Student: The target is a bacterial gamma-butyrobetaine hydroxylase-like N-terminal domain-containing protein: MQAKSIQRTADGIQIEWQDGHLSVYTAEYLRRACPCAVCKEVPERVTTGFLPAADFSGRKIDILKATPVGWYALQFTFSDGHETGIYSYELLRGICLCAKCRSP

The starting binder is a nanobody: QVQLQESGGGVVGPGGSLRLACAFSGRTSSIDSIAWFRQTPGEERDFVAAIEWSDGSTSYGDFVEGRFTITRDNAKNTVNLQMNFLKPEDTADYYCAAMDYYDGFHYKFYWGQGTQVTVSS

Computed backbone of the complex, before any changes:
């Protein structure tokens, strides 16, 4: 799974993939999806395509930085200080909420 | 803004060697790293090797198993992939790619047109 571009949006990031697919993620959604050890009652890819609704009510979560990890992943620095998650491109594509990724 | 051109592909027998070159030009000041990928029909591109622009550190895909070496030639503006002990499963289109990364958020990935490597038995 390879990205073509990664760009900041008002509420998070977007990824254009090499296959032409476009994924848009909010910072809150990505923060909830963090695969790090502290957050890791989320086994590798246990979701059936979608994550539950956000539980950060009352707090605004932003992405402060998106750092490359080799050619396979991103590490996000979130506004709450959390930066320990390594999001592979395979993971990011698997949690895309667009209509195509949600429909069979 | 960054242009990449691969060369050096061809047909070789098992156990043979090829040296691929990736010539790069254009705006290169924000290039973070250059990599090689390969692709067989109907499959996604597989990571082969990368070289970091800042410190020259290298990384390789697991299937490489010490057989390939990525190097940088600053005088020629090229990144080379020396491929030794080639096997039929190394048959693929090989792509050079550049990661342009700046300001902490924005990435653009540039790809060459590819060069075919065929290892025939």
């Amino acid at each position: 799974m390879q990205a073509k571009s990664i760009q900041r949006t008002a509420d998070g990031i977007q990824i254009e993939w090499q296959d032409g697919h476009l994924s848009v993620y909010t910072a809150e959604y990505l923060r909830r999806a963090c695969p790090c050890a502290v957050c890791k009652e989320v086994p590798e890819r246990v979701t059936t395509g979608f994550l539950p609704a956000a539980d950060f009510s009352g707090r605004k979560i932003d992405i402060l930085k998106a750092t490359p990890v080799g050619w396979y992943a991103l590490q996000f620095t979130f506004s709450d200080g959390h930066e320990t998650g390594i999001y592979s491109y395979e993971l990011l594509r698997g949690i895309c909420l667009c209509a195509k990724c949600r429909s069979p | 803004q960054v242009q990449l051109q691969e060369s050096g592909g061809g047909v070789v027998g098992p156990g043979g060697s090829l040296r691929l070159a990736c010539a790069f030009s254009g705006r290169t000041s924000s290039i973070d790293s250059i990599a090689w990928f390969r692709q067989t029909p109907g499959e996604e591109r597989d990571f082969v090797a990368a070289i970091e622009w800042s410190d020259g550190s290298t990384s390789y895909g697991d299937f490489v198993e010490g057989r390939f070496t990525i190097t940088r030639d600053n005088a020629k503006n090229t990144v080379n992939l020396q491929m030794n002990f080639l096997k039929p499963e190394d048959t693929a289109d090989y792509y050079c790619a550049a990661m342009d990364y700046y300001d902490g958020f924005h990435y653009k990935f540039y790809w060459g047109q590819g060069t075919q490597v065929t290892v025939s038995s």

How does it sit, with each chain numbered sequentially?

Tutor: Its CDR3 loop forms backbone hydrogen bonds with target strand residues K4, I6 and A66. Binder residues S33, A35, F37, F47, A97, M99 and F109 surround W71 on a target loop. Every structure and binding effect here is predicted by computation, not measured.

Student: What do A97S, M99L and F105Y do together?

Tutor: Predicted binding is far weaker, so the start remains the running best. The first two replacements keep their contacts. Y105 gains hydrogen bonds to target R8 and L64 but leaves I63 and K65, while binder Y101 and H106 lose hydrogen bonds. No single replacement can be blamed.

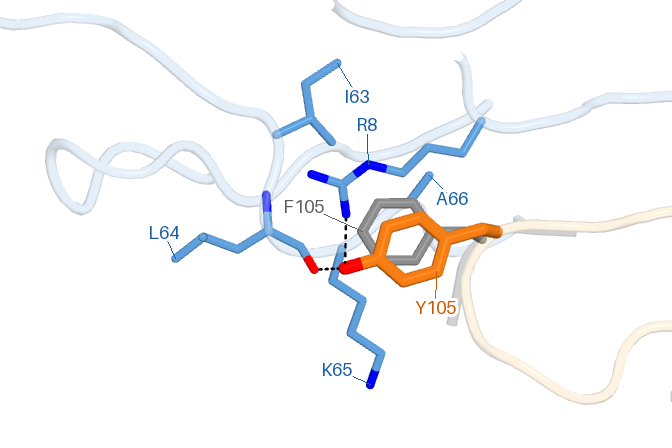
F105Y beside target R8 and I63 to A66, with the old side chain gray, the new orange and the target blue. These views use one predicted model apiece and draw its polar contacts as dashes; the text follows the consensus of the predictions, so the two can differ.

Student: What about K108H?

Tutor: It outperforms the start in silico and is kept. The lysine grazes target K4, and the histidine grazes K4, S5 and Q7. Such faint contacts hardly explain the gain.

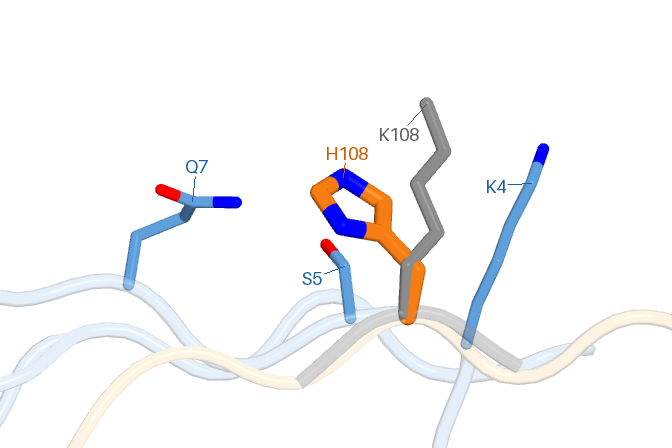
K108H near target K4, S5 and Q7.

Student: And D32Y, in CDR1?

Tutor: Predicted binding is stronger, and Y32 joins the running best. Aspartate scarcely reaches target P68, whereas tyrosine rests against it. Aromatic rings pair well with proline, which may explain the benefit.

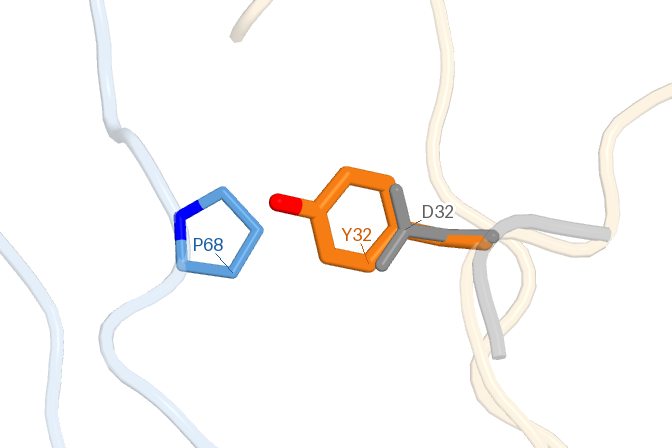
D32Y beside target P68.

Student: What happens with G104L?

Tutor: This variant underperforms heavily in silico and is dropped. Leucine keeps the backbone hydrogen bond to target A66 and adds contact with K65, while binder F105 loses target I13. Replacing flexible glycine might disturb how its neighbour fits, but the contacts do not explain so large a loss.

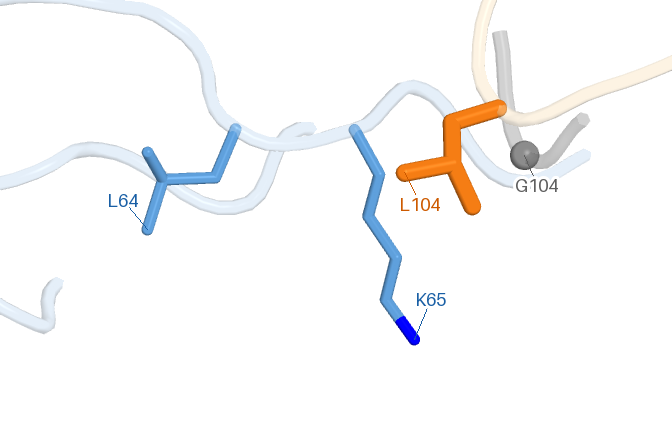
G104L near target L64 and K65.

Student: How do A35F, M99L and H108N fare?

Tutor: They leave predicted binding far weaker. F35 adds contact with target G70, but L99 and binder S33 both lose target W71. N108, like the histidine, only skims the target. The bulky phenylalanine may crowd the tryptophan's pocket, though its effect is not isolated.

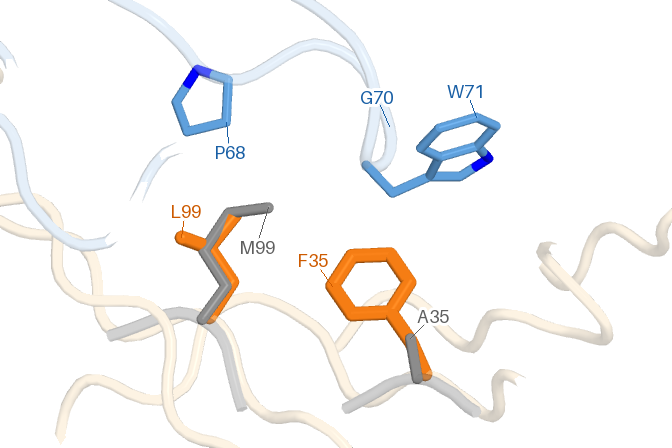
M99L and A35F with target P68, G70 and W71.

Student: And F105W?

Tutor: In silico, it underperforms the running best by a wide margin. Tryptophan gains a hydrogen bond to the backbone of target L64 but loses I13, and binder H106 loses target Q7 and R8. The larger ring probably fits at its neighbour's expense.

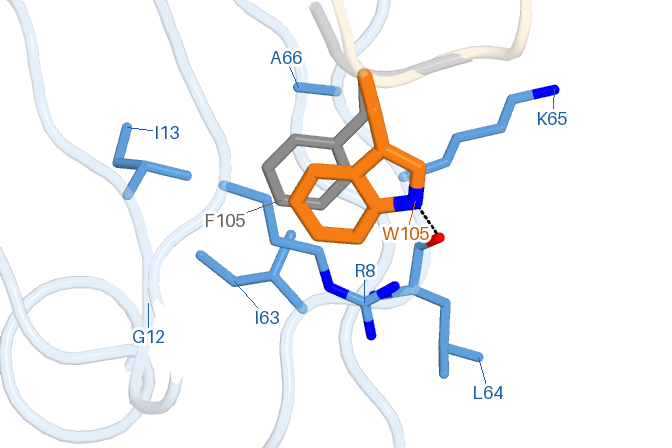
F105W among target R8, I13 and I63 to A66.

Student: What comes of S33P, Y107S and F109Y?

Tutor: Weaker predicted binding. Proline cannot make serine's hydrogen bond to target W71. S107 holds on to target I6 but gives up A66, P68 and L74. Y109 gains a hydrogen bond to target Y89, apparently too little to compensate.

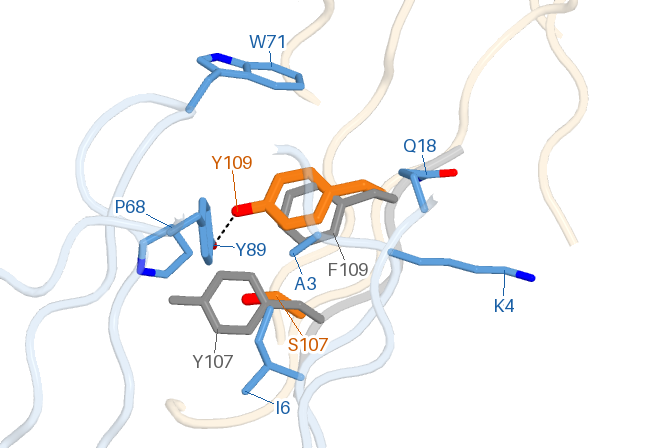
F109Y and Y107S with target K4, I6, P68, W71 and Y89.

Student: What does S57R do?

Tutor: Predicted binding is essentially unchanged, and S57 stays. Neither residue at this CDR2 position makes lasting contact with the target.

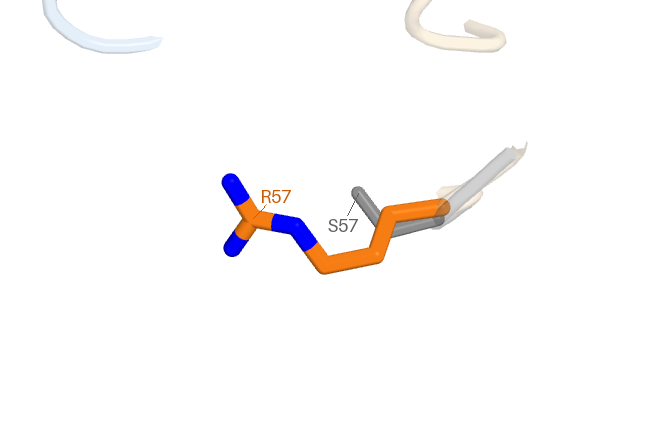
S57R, with no target residue close enough to draw.

Student: And S33A, A98G and M99Q?

Tutor: The variant greatly underperforms in silico. A33 loses the hydrogen bond to target W71, which position 98 still only brushes. Q99 trades contact with target P68 for a hydrogen bond to the backbone of G70. A polar amide may suit this hydrophobic spot poorly, but the three effects cannot be separated.

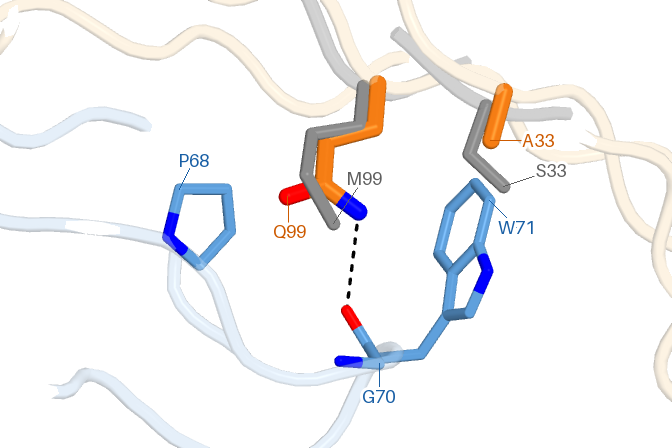
M99Q and S33A with target P68, G70 and W71.

Student: How about F105E?

Tutor: Predicted binding is weaker. Glutamate forms a salt bridge and a backbone hydrogen bond with target R8, but abandons I13, I63, L64 and K65. Binder Y101 and G104 also lose their hydrogen bonds to target A66. The charge pair seems a poor substitute for hydrophobic packing.

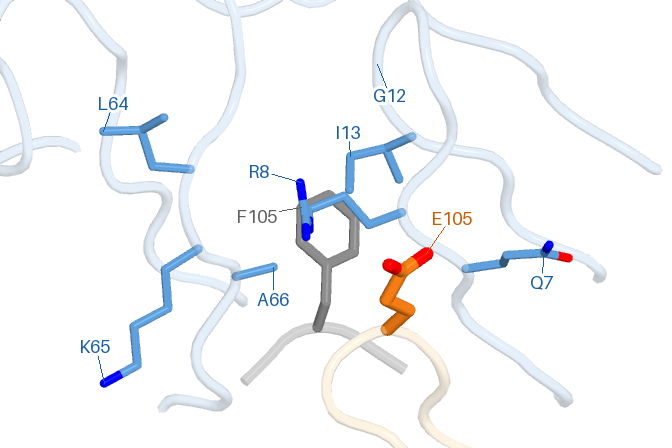
F105E near target R8, I13, L64 and K65.

Student: And Y32R?

Tutor: It underperforms in silico, so Y32 stays. Arginine still touches target P68, but binder Y101 loses target A66 and P68, and binder H106 loses its hydrogen bond to target R8. A ring at position 32 may help support CDR3.

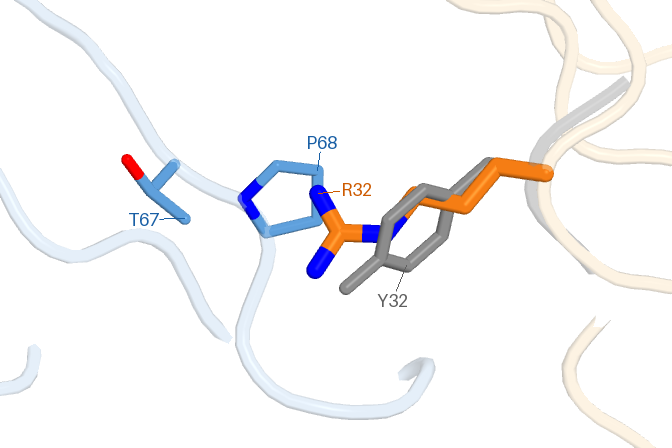
Y32R beside target T67 and P68.

Student: What about G104L, F105I and Y107I together?

Tutor: Predicted binding is stronger, and all three enter the running best. L104 adds contact with target K65, and I105 exchanges target I13 for A66. I107 keeps target I6 and P68 but loses L74 and A66, while binder Y101 now nestles against target A66. Since G104L alone is very costly, its effect evidently depends on context. Smaller neighbours may leave room for the leucine.

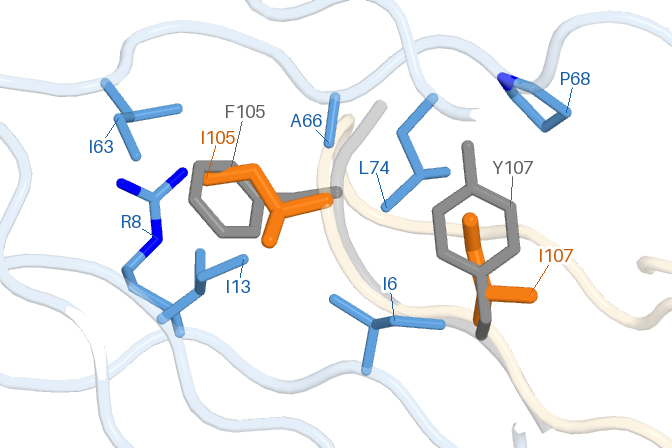
F105I and Y107I among target I6, R8, I63, A66 and P68.

Student: What does H108K do?

Tutor: The variant is about level in silico, and H108 stays. Histidine now lies against target S5, while lysine only grazes K4 and S5. Histidine's earlier advantage does not show in this altered loop, and the contacts do not say why.

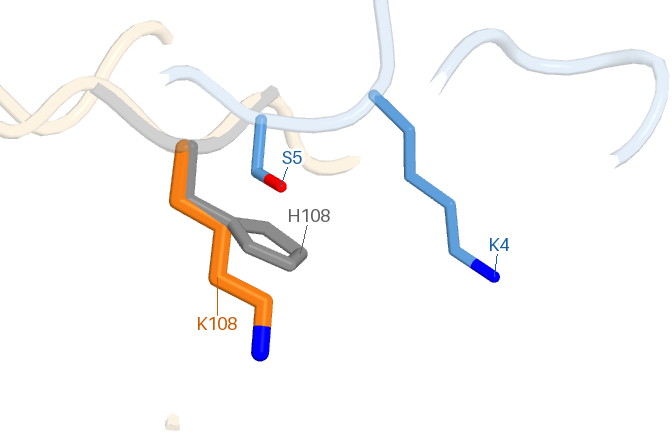
H108K near target K4 and S5.

Student: And A97Q, I105S and F109Y?

Tutor: Predicted binding is far weaker. The binder cannot be placed reliably, so its new contacts are unknown. In the running best, A97 and F109 touch target W71, and I105 covers the patch around target I63. Crowding the first site or stripping packing from the second is only a possible explanation.

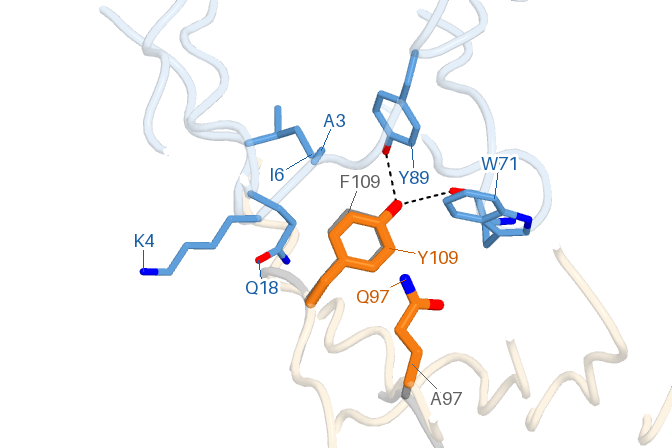
F109Y and A97Q with target A3, K4, W71 and Y89.

Student: How do I34N, H106R and H108Y turn out?

Tutor: Together they underperform in silico. R106 loses target Q7, which Y108 picks up alongside S5. Position 34 hardly meets target W71 either way. It usually points into a nanobody's core, so asparagine might unsettle the fold.

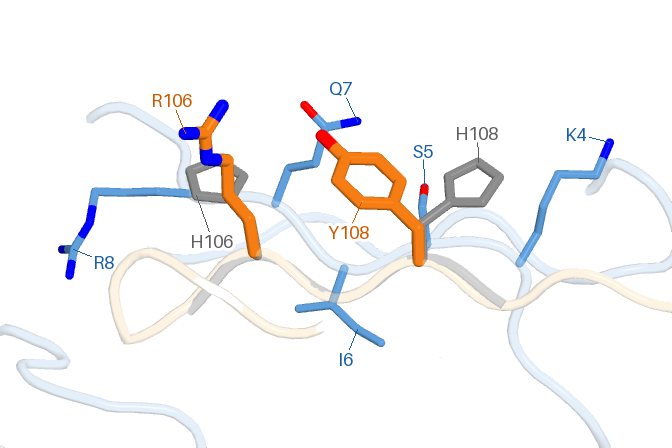
H108Y and H106R along target K4 to R8.

Student: And Y32H, H106N and I107M?

Tutor: Predicted binding holds about steady, and none is kept. H32 still offers target P68 a ring. N106 swaps contact with target Q7 for a hydrogen bond to the backbone of R8, and M107 adds target A66 and L74. The extra contacts bring no clear net gain.

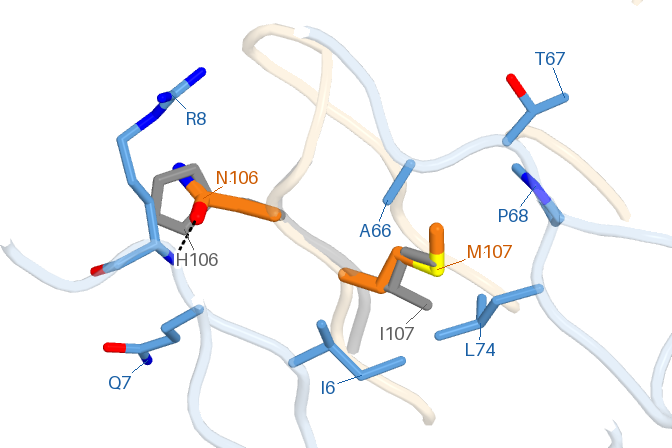
I107M and H106N with target I6, Q7, R8, A66, P68 and L74.

Student: Which design is best overall?

Tutor: The one carrying D32Y, G104L, F105I, Y107I and K108H. It far outperforms the start in silico, with a confidently modelled interface: QVQLQESGGGVVGPGGSLRLACAFSGRTSSIYSIAWFRQTPGEERDFVAAIEWSDGSTSYGDFVEGRFTITRDNAKNTVNLQMNFLKPEDTADYYCAAMDYYDLIHIHFYWGQGTQVTVSS

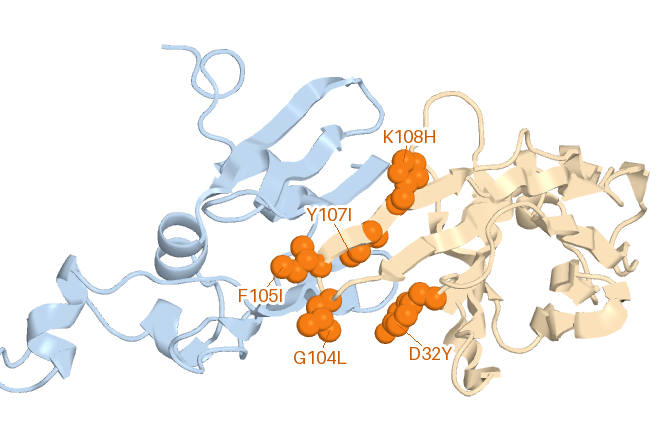
The whole final complex, with the target pale blue, the binder pale orange and side chains that differ from the start as orange spheres.

Student: So what does this target want from a binder?

Tutor: The predictions favor a mostly hydrophobic pocket for target W71, built from the binder's small A35 and A97, aromatic F37, F47 and F109, flexible M99 and hydrogen-bonding S33. They also favor a ring at binder position 32, against target P68.

In CDR3, positions 104, 107 and 109 supply backbone hydrogen bonds to target A66, I6 and K4. The favored side chains along that stretch are the aliphatic L104, I105 and I107, taken as a set.

The predictions argue against G104L alone, tryptophan or glutamate at 105, and arginine at 32. Every variant that alters the pocket also underperforms in silico, though always with several replacements at once. A new hydrogen bond or salt bridge appears to be a poor trade here when it costs existing packing.